Substitutions in an antibody Fv designed against a bacterial cytoplasmic protein

Target, a bacterial cytoplasmic protein: MENNQQHLLEKLANTKMPYGKYKGKYLIDLPEHYIVWYHNKGFPSGKFGEMLHLVYEIQLNGLEGLVRKLRE

Starting Fv, numbered sequentially along each chain: VH: EVQLVESGGGLVQPGGSLRLSCAASGFTFSSYYMNWVRQAPGKGLEWVGQILRKNYGYTTHYAESVKGRFTISRDDSKNSLYLQMNSLKTEDTAVYYCARLDEKYGLLDYWGQGTTVTVSS VL: DIVMTQTPLSLSVTPGQPASISCKSSQSVLLRGLFNMFNWVLQKPGQSPQRLIYEALNDFSGVPDRFSGSGSGTDFTLKISRVEAEDVGVYYCMQSYNGYTFGQGTKLEIK

Here is the predicted structure of the unmutated complex.
């Protein structure tokens, strides 16, 4: 329970886009312009939206490499 | 090999202006946030500001001490970073470094050799 | 602005002995409870700054194992288990949580 953000991060690192033009790409590898578009439009609700929001913050801070290390 | 080479430093009077350049090579420049950091003679490091990548609209952030007087820009087609310094003060005297933000670790991983700006009457 | 306060500001160490540098931030630099937006930077005499430790705890590639970082949130420590002559220089802590700010620097000398 204390590591809810860590669990979300680990799940994000191993989750692929389930639909659309980028289907099959790891979420962390989604193009920046696409994630910025979600940020401006609003992220989806639920855990998927939370992961996309975290991708935005990771990309904004240049932290993608740390997330890729969690990929299994 | 990653290289960052600053230029444009010199002697300028208070109230004057100067434009610094940083030429980048050995990496995909457009993929990196870029920073200016300065070091006054005999003093510590002071962050000056940052410019983000194109997809974030090249948004800039500045230290309070330079906000309103300094402007950071970049030209990705020329692999170049710029610092426009206006209304210069004697406390702006420093060696100015450009530095790259490492996307793998979120730190300033490569620094240039610096260019010296002296603001004196 | 987030203020980074280093102690000590100067340190003179006999070769082979340990050294420890503390850095405290005026507010937490822990992004989303996950990432310490905190780094250590070394400036050797006559050189440009160079990276040392990312995210407070992990050594950057090519840094000797005698360097280790610890801490989280507001309190961070850099330790050198056995100081060598090549370790001389000024050590700066740096936060990247909101803008970037450096500590005042700690000058490490060999006595």

All structures and binding effects described here are computed; none is measured.

1. Relative to the starting design, which is the first reference, VH Y105E with VL F35L greatly weakens the predicted association. In the reference, VH Tyr105 in CDR-H3 rests on target Leu66, and VL Phe35 in CDR-L1 lies against target Leu9, Leu63 and Leu66. The variant cannot be placed reliably. A charge or a smaller side chain may suit these leucines poorly, but the two effects are not separated.

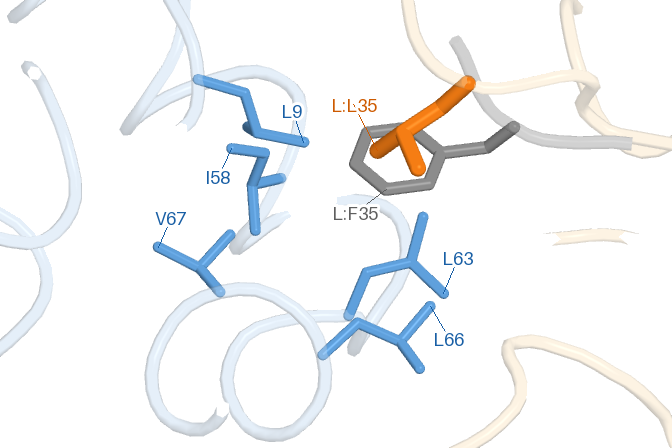
VL F35L, with the old side chain in gray, the new one in orange, and target Leu9, Ile58, Leu63, Leu66 and Val67 in blue. Only one of the repeated predictions is pictured each time, with dashes for its possible hydrogen bonds; the description keeps to bonds found in a majority of the models.

2. In the variant combining VH Y56W and VL L31I, predicted binding is weaker than in the reference. VH Tyr56 in CDR-H2 contacts target Glu32, Val36 and Leu60 and hydrogen-bonds to the Leu60 backbone, while VL Leu31 only grazes target Asn61 and Leu63. Tryptophan may be too bulky here, although the variant's pose is uncertain and either substitution could be responsible.

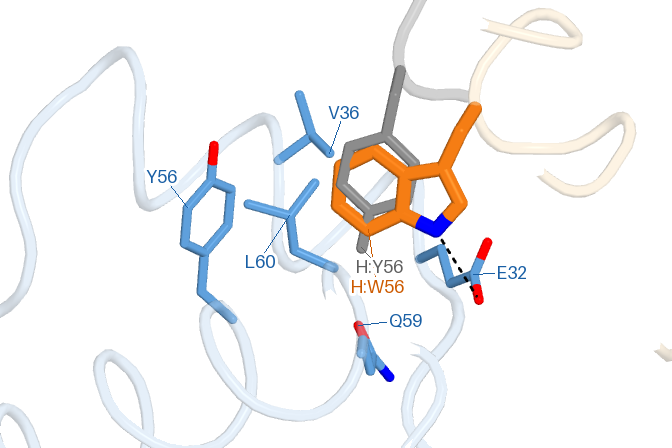
VH Y56W beside target Glu32, Val36 and Leu60.

3. VH N55F and VL Y54F, when placed in the reference, shift predicted binding very unfavorably. VH Asn55 hydrogen-bonds to target Glu32 and touches target His33; the framework residue VL Tyr54 meets target Leu66 and hydrogen-bonds to target Lys69. Phenylalanine lacks the polar group of either residue, which may matter, but no dependable model of the complex emerges.

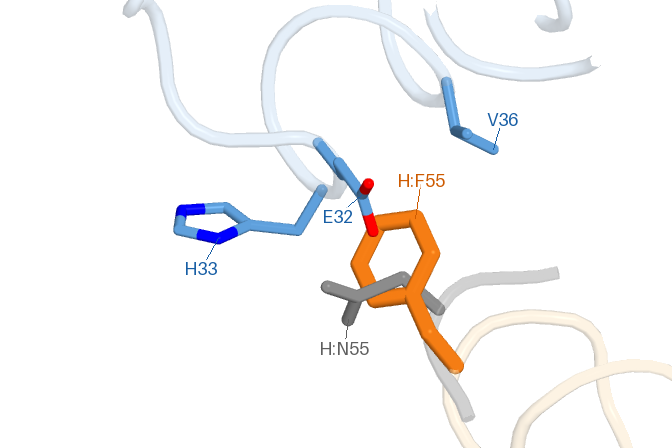
VH N55F with target Glu32, His33 and Val36.

4. Relative to the reference, VH E103S strengthens the predicted association. Both side chains at this CDR-H3 position merely brush target Gly62, Leu63 and Glu64, so the benefit may come from removing a negative charge near that glutamate. Elsewhere, VL Phe35 gains contact with target Ile58, and VL Tyr54 loses its hydrogen bond. This variant becomes the reference.

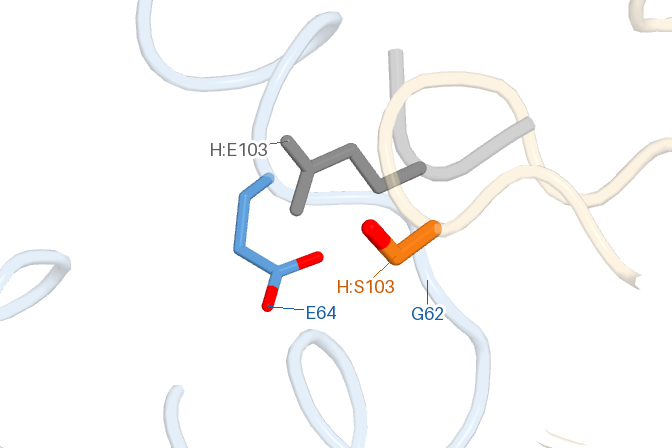
VH E103S near target Gly62 and Glu64.

5. In the variant carrying VL R32M and VL M37V, computed binding is much weaker than in the reference. VL Arg32 forms a salt bridge with target Glu57, hydrogen-bonds to target Gln5 and lies along target Leu54. VL Met37 contacts target Asn61 and Leu63. The new contacts are unresolved, but lost charge at the first position and shorter reach at the second are both plausible costs.

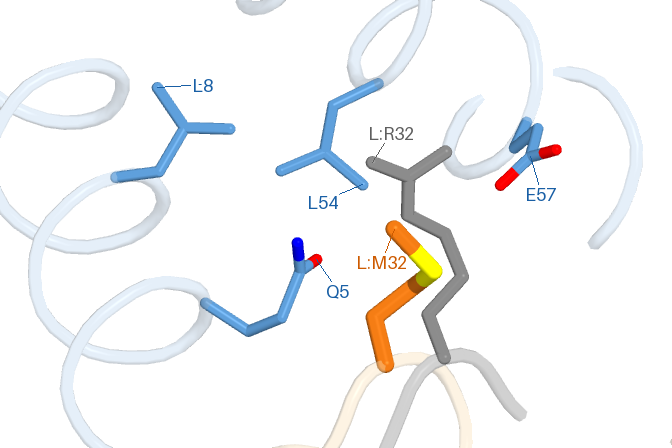
VL R32M, overlaid on the earlier design's pose, with target Gln5, Leu54 and Glu57.

6. VH L52V, when placed in the reference, sharply lowers predicted binding. VH Leu52 makes only marginal contact with target Leu60, and the valine variant has no well-defined pose. The contacts do not explain so large an effect.

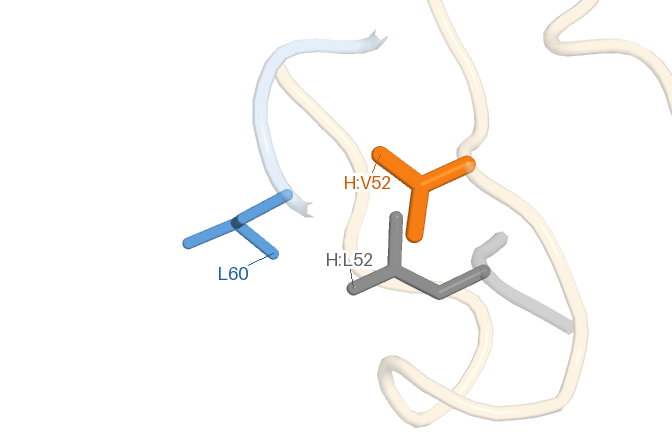
VH L52V next to target Leu60.

7. Relative to the reference, VL F35E greatly weakens the modelled association. VL Phe35 sits among target Leu9, Ile58, Leu63 and Leu66, a hydrophobic patch of helical residues. The variant cannot be positioned with confidence, and burying a carboxylate in place of the ring would probably be costly.

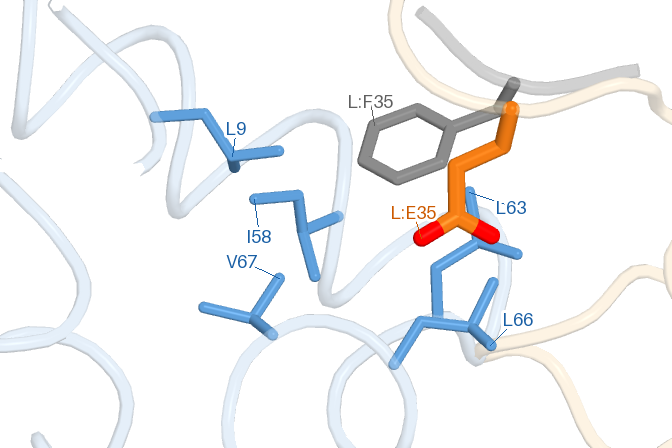
VL F35E, overlaid on the earlier design's pose, with target Leu9, Ile58, Leu63 and Leu66.

8. In the VH Y56K variant, predicted binding is far weaker than in the reference. There, VH Tyr56 hydrogen-bonds to target Glu32 and covers target Val36 and Leu60. Lysine could in principle pair with the glutamate, but no reliable pose supports this, and it likely cannot replace the ring's broad surface.

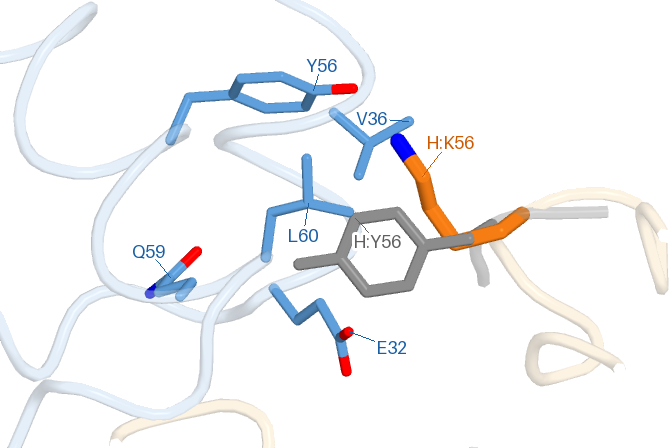
VH Y56K, overlaid on the earlier design's pose, with target Glu32, Val36 and Leu60.

9. VH R53S and VH S103N, when placed in the reference, shift predicted binding favorably. VH Ser53 hydrogen-bonds to target Glu32 where arginine formed a salt bridge, and VH Asn103 lightly touches target Gly62, Glu64 and Gly65. VH Tyr33 trades its hydrogen bond to the target Leu60 backbone for bonds to target Glu32 and the target Gln59 backbone, while VH Tyr105 gains a main-chain hydrogen bond with target Gly62. Neither substitution can be credited alone, and both enter the reference.

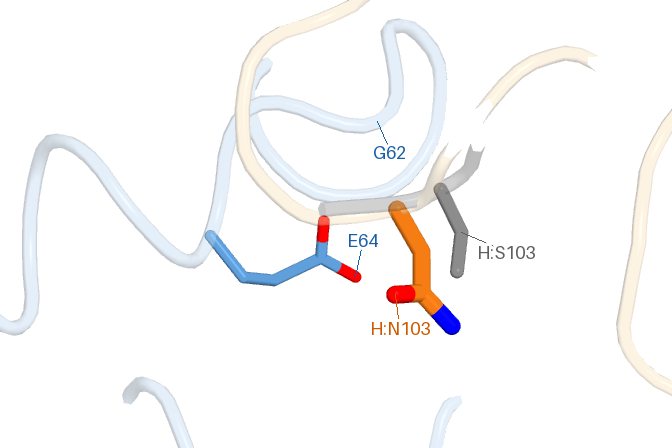
VH S103N near target Gly62 and Glu64.

10. Relative to the reference, VH Y105L greatly weakens the predicted association. Leucine keeps the main-chain hydrogen bond with target Gly62 but loses the tyrosine's packing against target Leu66 and Lys69, suggesting that the ring supplies needed reach and surface. VH Tyr33 and VH Ser53 also lose their hydrogen bonds to target Glu32.

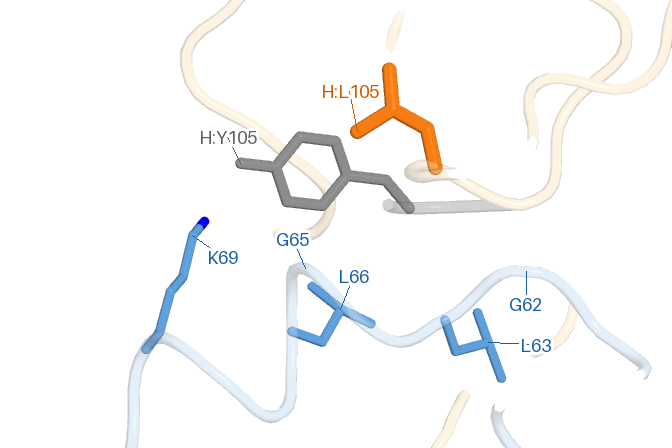
VH Y105L with target Gly62, Leu66 and Lys69.

11. In the VH S53K variant, computed binding is weaker than in the reference. A salt bridge replaces the serine's hydrogen bond to target Glu32, and VH Tyr33 returns to bonding with the target Leu60 backbone, as it does with arginine at VH 53. A long cationic side chain here may cost more than its salt bridge provides.

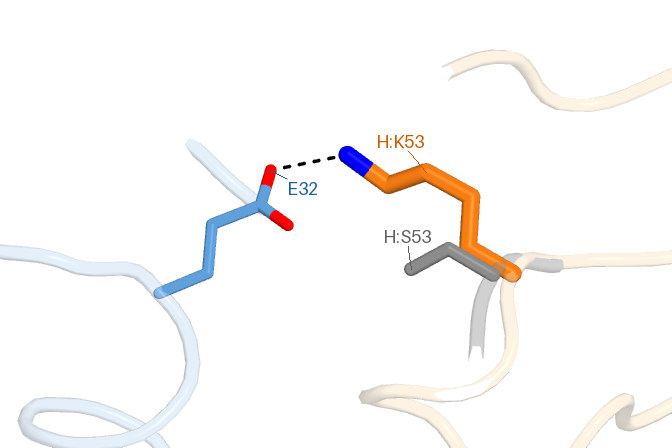
VH S53K beside target Glu32.

12. VH N55H and VH Y56S, when placed in the reference, shift predicted binding very unfavorably. Both original residues hydrogen-bond to target Glu32, and the VH Tyr56 ring also meets Val36, Tyr56 and Leu60 of the target. The variant's placement is uncertain. Loss of the ring would fit variant 8, though the histidine may contribute.

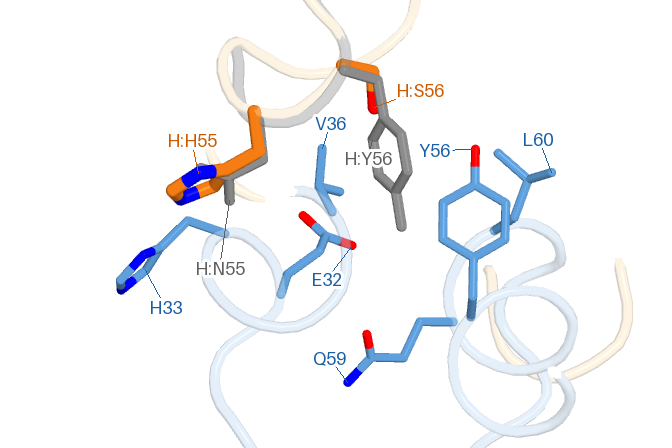
VH N55H and VH Y56S, overlaid on the earlier design's pose, with target Glu32, His33, Val36 and Leu60.

13. Relative to the reference, VH N103H with VL D59Y weakens the predicted association. VH His103 gains a main-chain hydrogen bond with target Leu63, while VL Tyr59 in CDR-L2 gives up the aspartate's salt bridge to target Lys69 and finds no stable partner. VH Tyr33 and VH Ser53 lose their hydrogen bonds to target Glu32. The cost cannot be assigned to either substitution.

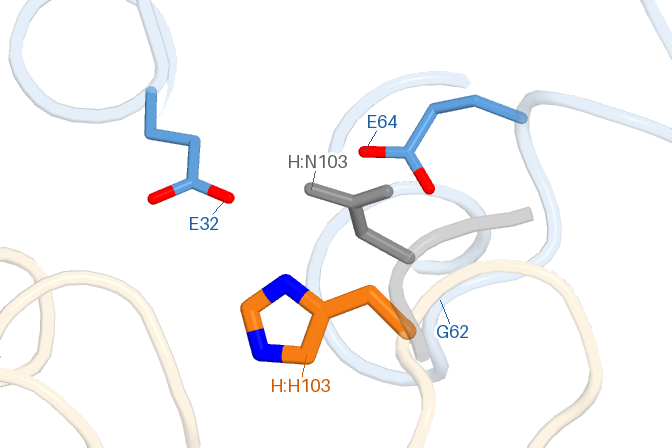
VH N103H with target Glu32, Gly62 and Glu64.

14. In the VL F35M variant, modelled binding is much weaker than in the reference. Methionine still reaches target Ile58 and Leu63 but, unlike phenylalanine, misses target Leu9 and Leu66. Hydrophobicity alone appears insufficient, and the ring's breadth probably lets it span the patch.

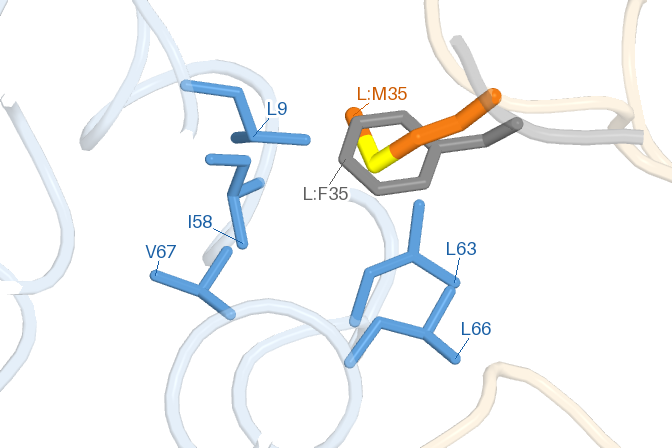
VL F35M with target Leu9, Ile58, Leu63 and Leu66.

15. VL R32W, when placed in the reference, sharply reduces predicted binding. Tryptophan lies against target Leu9, Ile58 and Leu63, and the arginine's contacts with target Gln5, Leu54 and Glu57 disappear. Together with variant 5, this suggests that nonpolar contact cannot replace the salt bridge and hydrogen bond here.

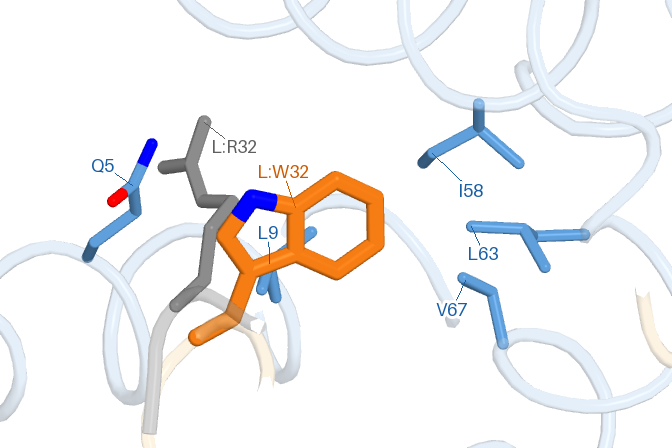
VL R32W, with the earlier binder overlaid on the new pose, near target Gln5, Leu9, Ile58 and Leu63.

16. Relative to the reference, VH Y33H strengthens the predicted association. The CDR-H1 tyrosine rests on target Leu60 and hydrogen-bonds to target Glu32 and the target Gln59 backbone, whereas histidine bonds only to the target Leu60 backbone. VH Ser53 also loses its hydrogen bond. The smaller ring may fit more easily, but the contacts do not account for the gain. This variant becomes the reference.

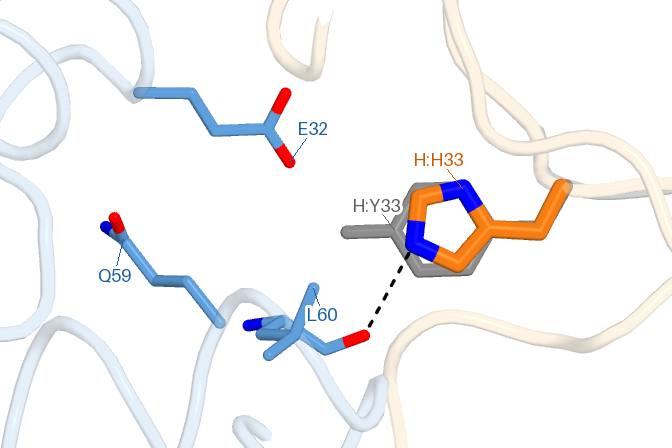
VH Y33H with target Glu32, Gln59 and Leu60.

17. In the VL D59W variant, predicted binding is about as strong as in the reference. The salt bridge to target Lys69 is lost, and tryptophan makes no lasting contact, so this ion pair appears to contribute little. The reference keeps VL Asp59.

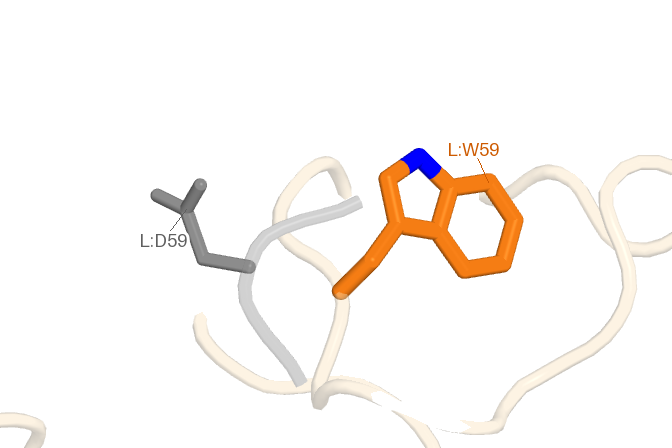
VL D59W, with the earlier binder overlaid on the new pose and no target residue near enough to draw.

18. VL L34Q, when placed in the reference, shifts predicted binding unfavorably. Glutamine keeps the leucine's contacts with target Gln6 and Leu9 and adds target Leu70, but loses target Gln5 and Leu54. Among other rearrangements, neighboring VL Phe35 loses contact with target Ile58 and Leu63, so a polar residue here may unsettle the packing of CDR-L1.

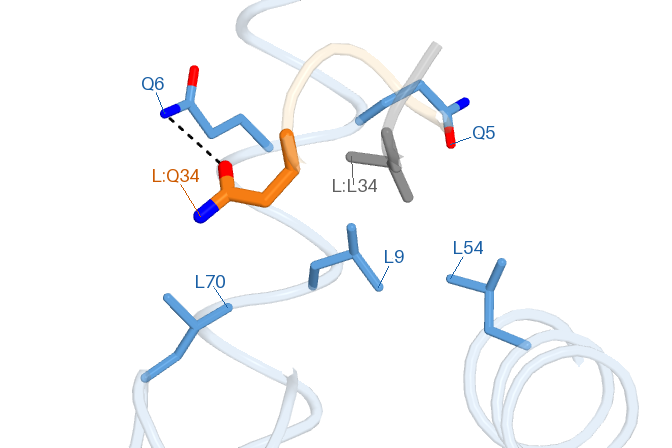
VL L34Q with target Gln5, Gln6, Leu9, Leu54 and Leu70.

The best design overall is variant 16. It differs from the start by VH Y33H, VH R53S and VH E103N, and is predicted to bind far more strongly.

Final Fv: VH: EVQLVESGGGLVQPGGSLRLSCAASGFTFSSYHMNWVRQAPGKGLEWVGQILSKNYGYTTHYAESVKGRFTISRDDSKNSLYLQMNSLKTEDTAVYYCARLDNKYGLLDYWGQGTTVTVSS VL: DIVMTQTPLSLSVTPGQPASISCKSSQSVLLRGLFNMFNWVLQKPGQSPQRLIYEALNDFSGVPDRFSGSGSGTDFTLKISRVEAEDVGVYYCMQSYNGYTFGQGTKLEIK

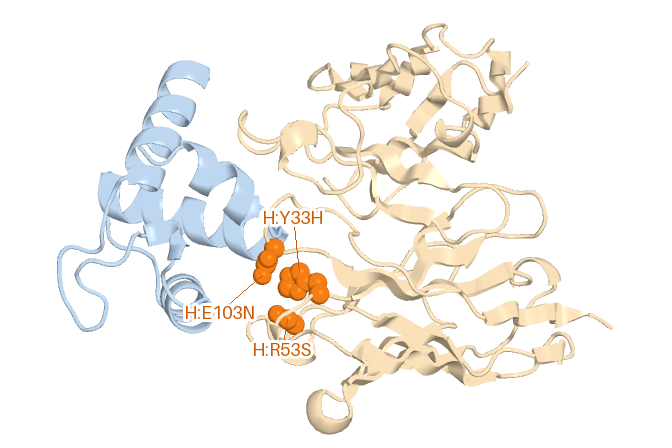
The final complex, with the target in pale blue, the Fv in pale orange and the side chains that differ from the start as orange spheres.

The predictions favor a binder that covers this target's hydrophobic surface with aromatic rings: VL Phe35 across target Leu9, Ile58, Leu63 and Leu66, VH Tyr105 on target Leu66 and Lys69, and VH Tyr56 on target Val36 and Leu60. The aliphatic and charged replacements tested singly at these positions are strongly disfavored. Arginine is preferred at VL 32, facing target Glu57 and Gln5, and leucine at VL 34 and at VH 52, despite the latter's sparse contact. VH Asn55 and VL Met37 also remain in the interface, but are varied only alongside other substitutions.

Around this core, the predictions favor modest polar side chains: histidine at VH 33, serine rather than lysine at VH 53, and serine or asparagine rather than glutamate at VH 103, near target Glu64. A salt bridge is not in itself a predicted benefit, since the one at VL 59 appears dispensable and adding one at VH 53 does not help.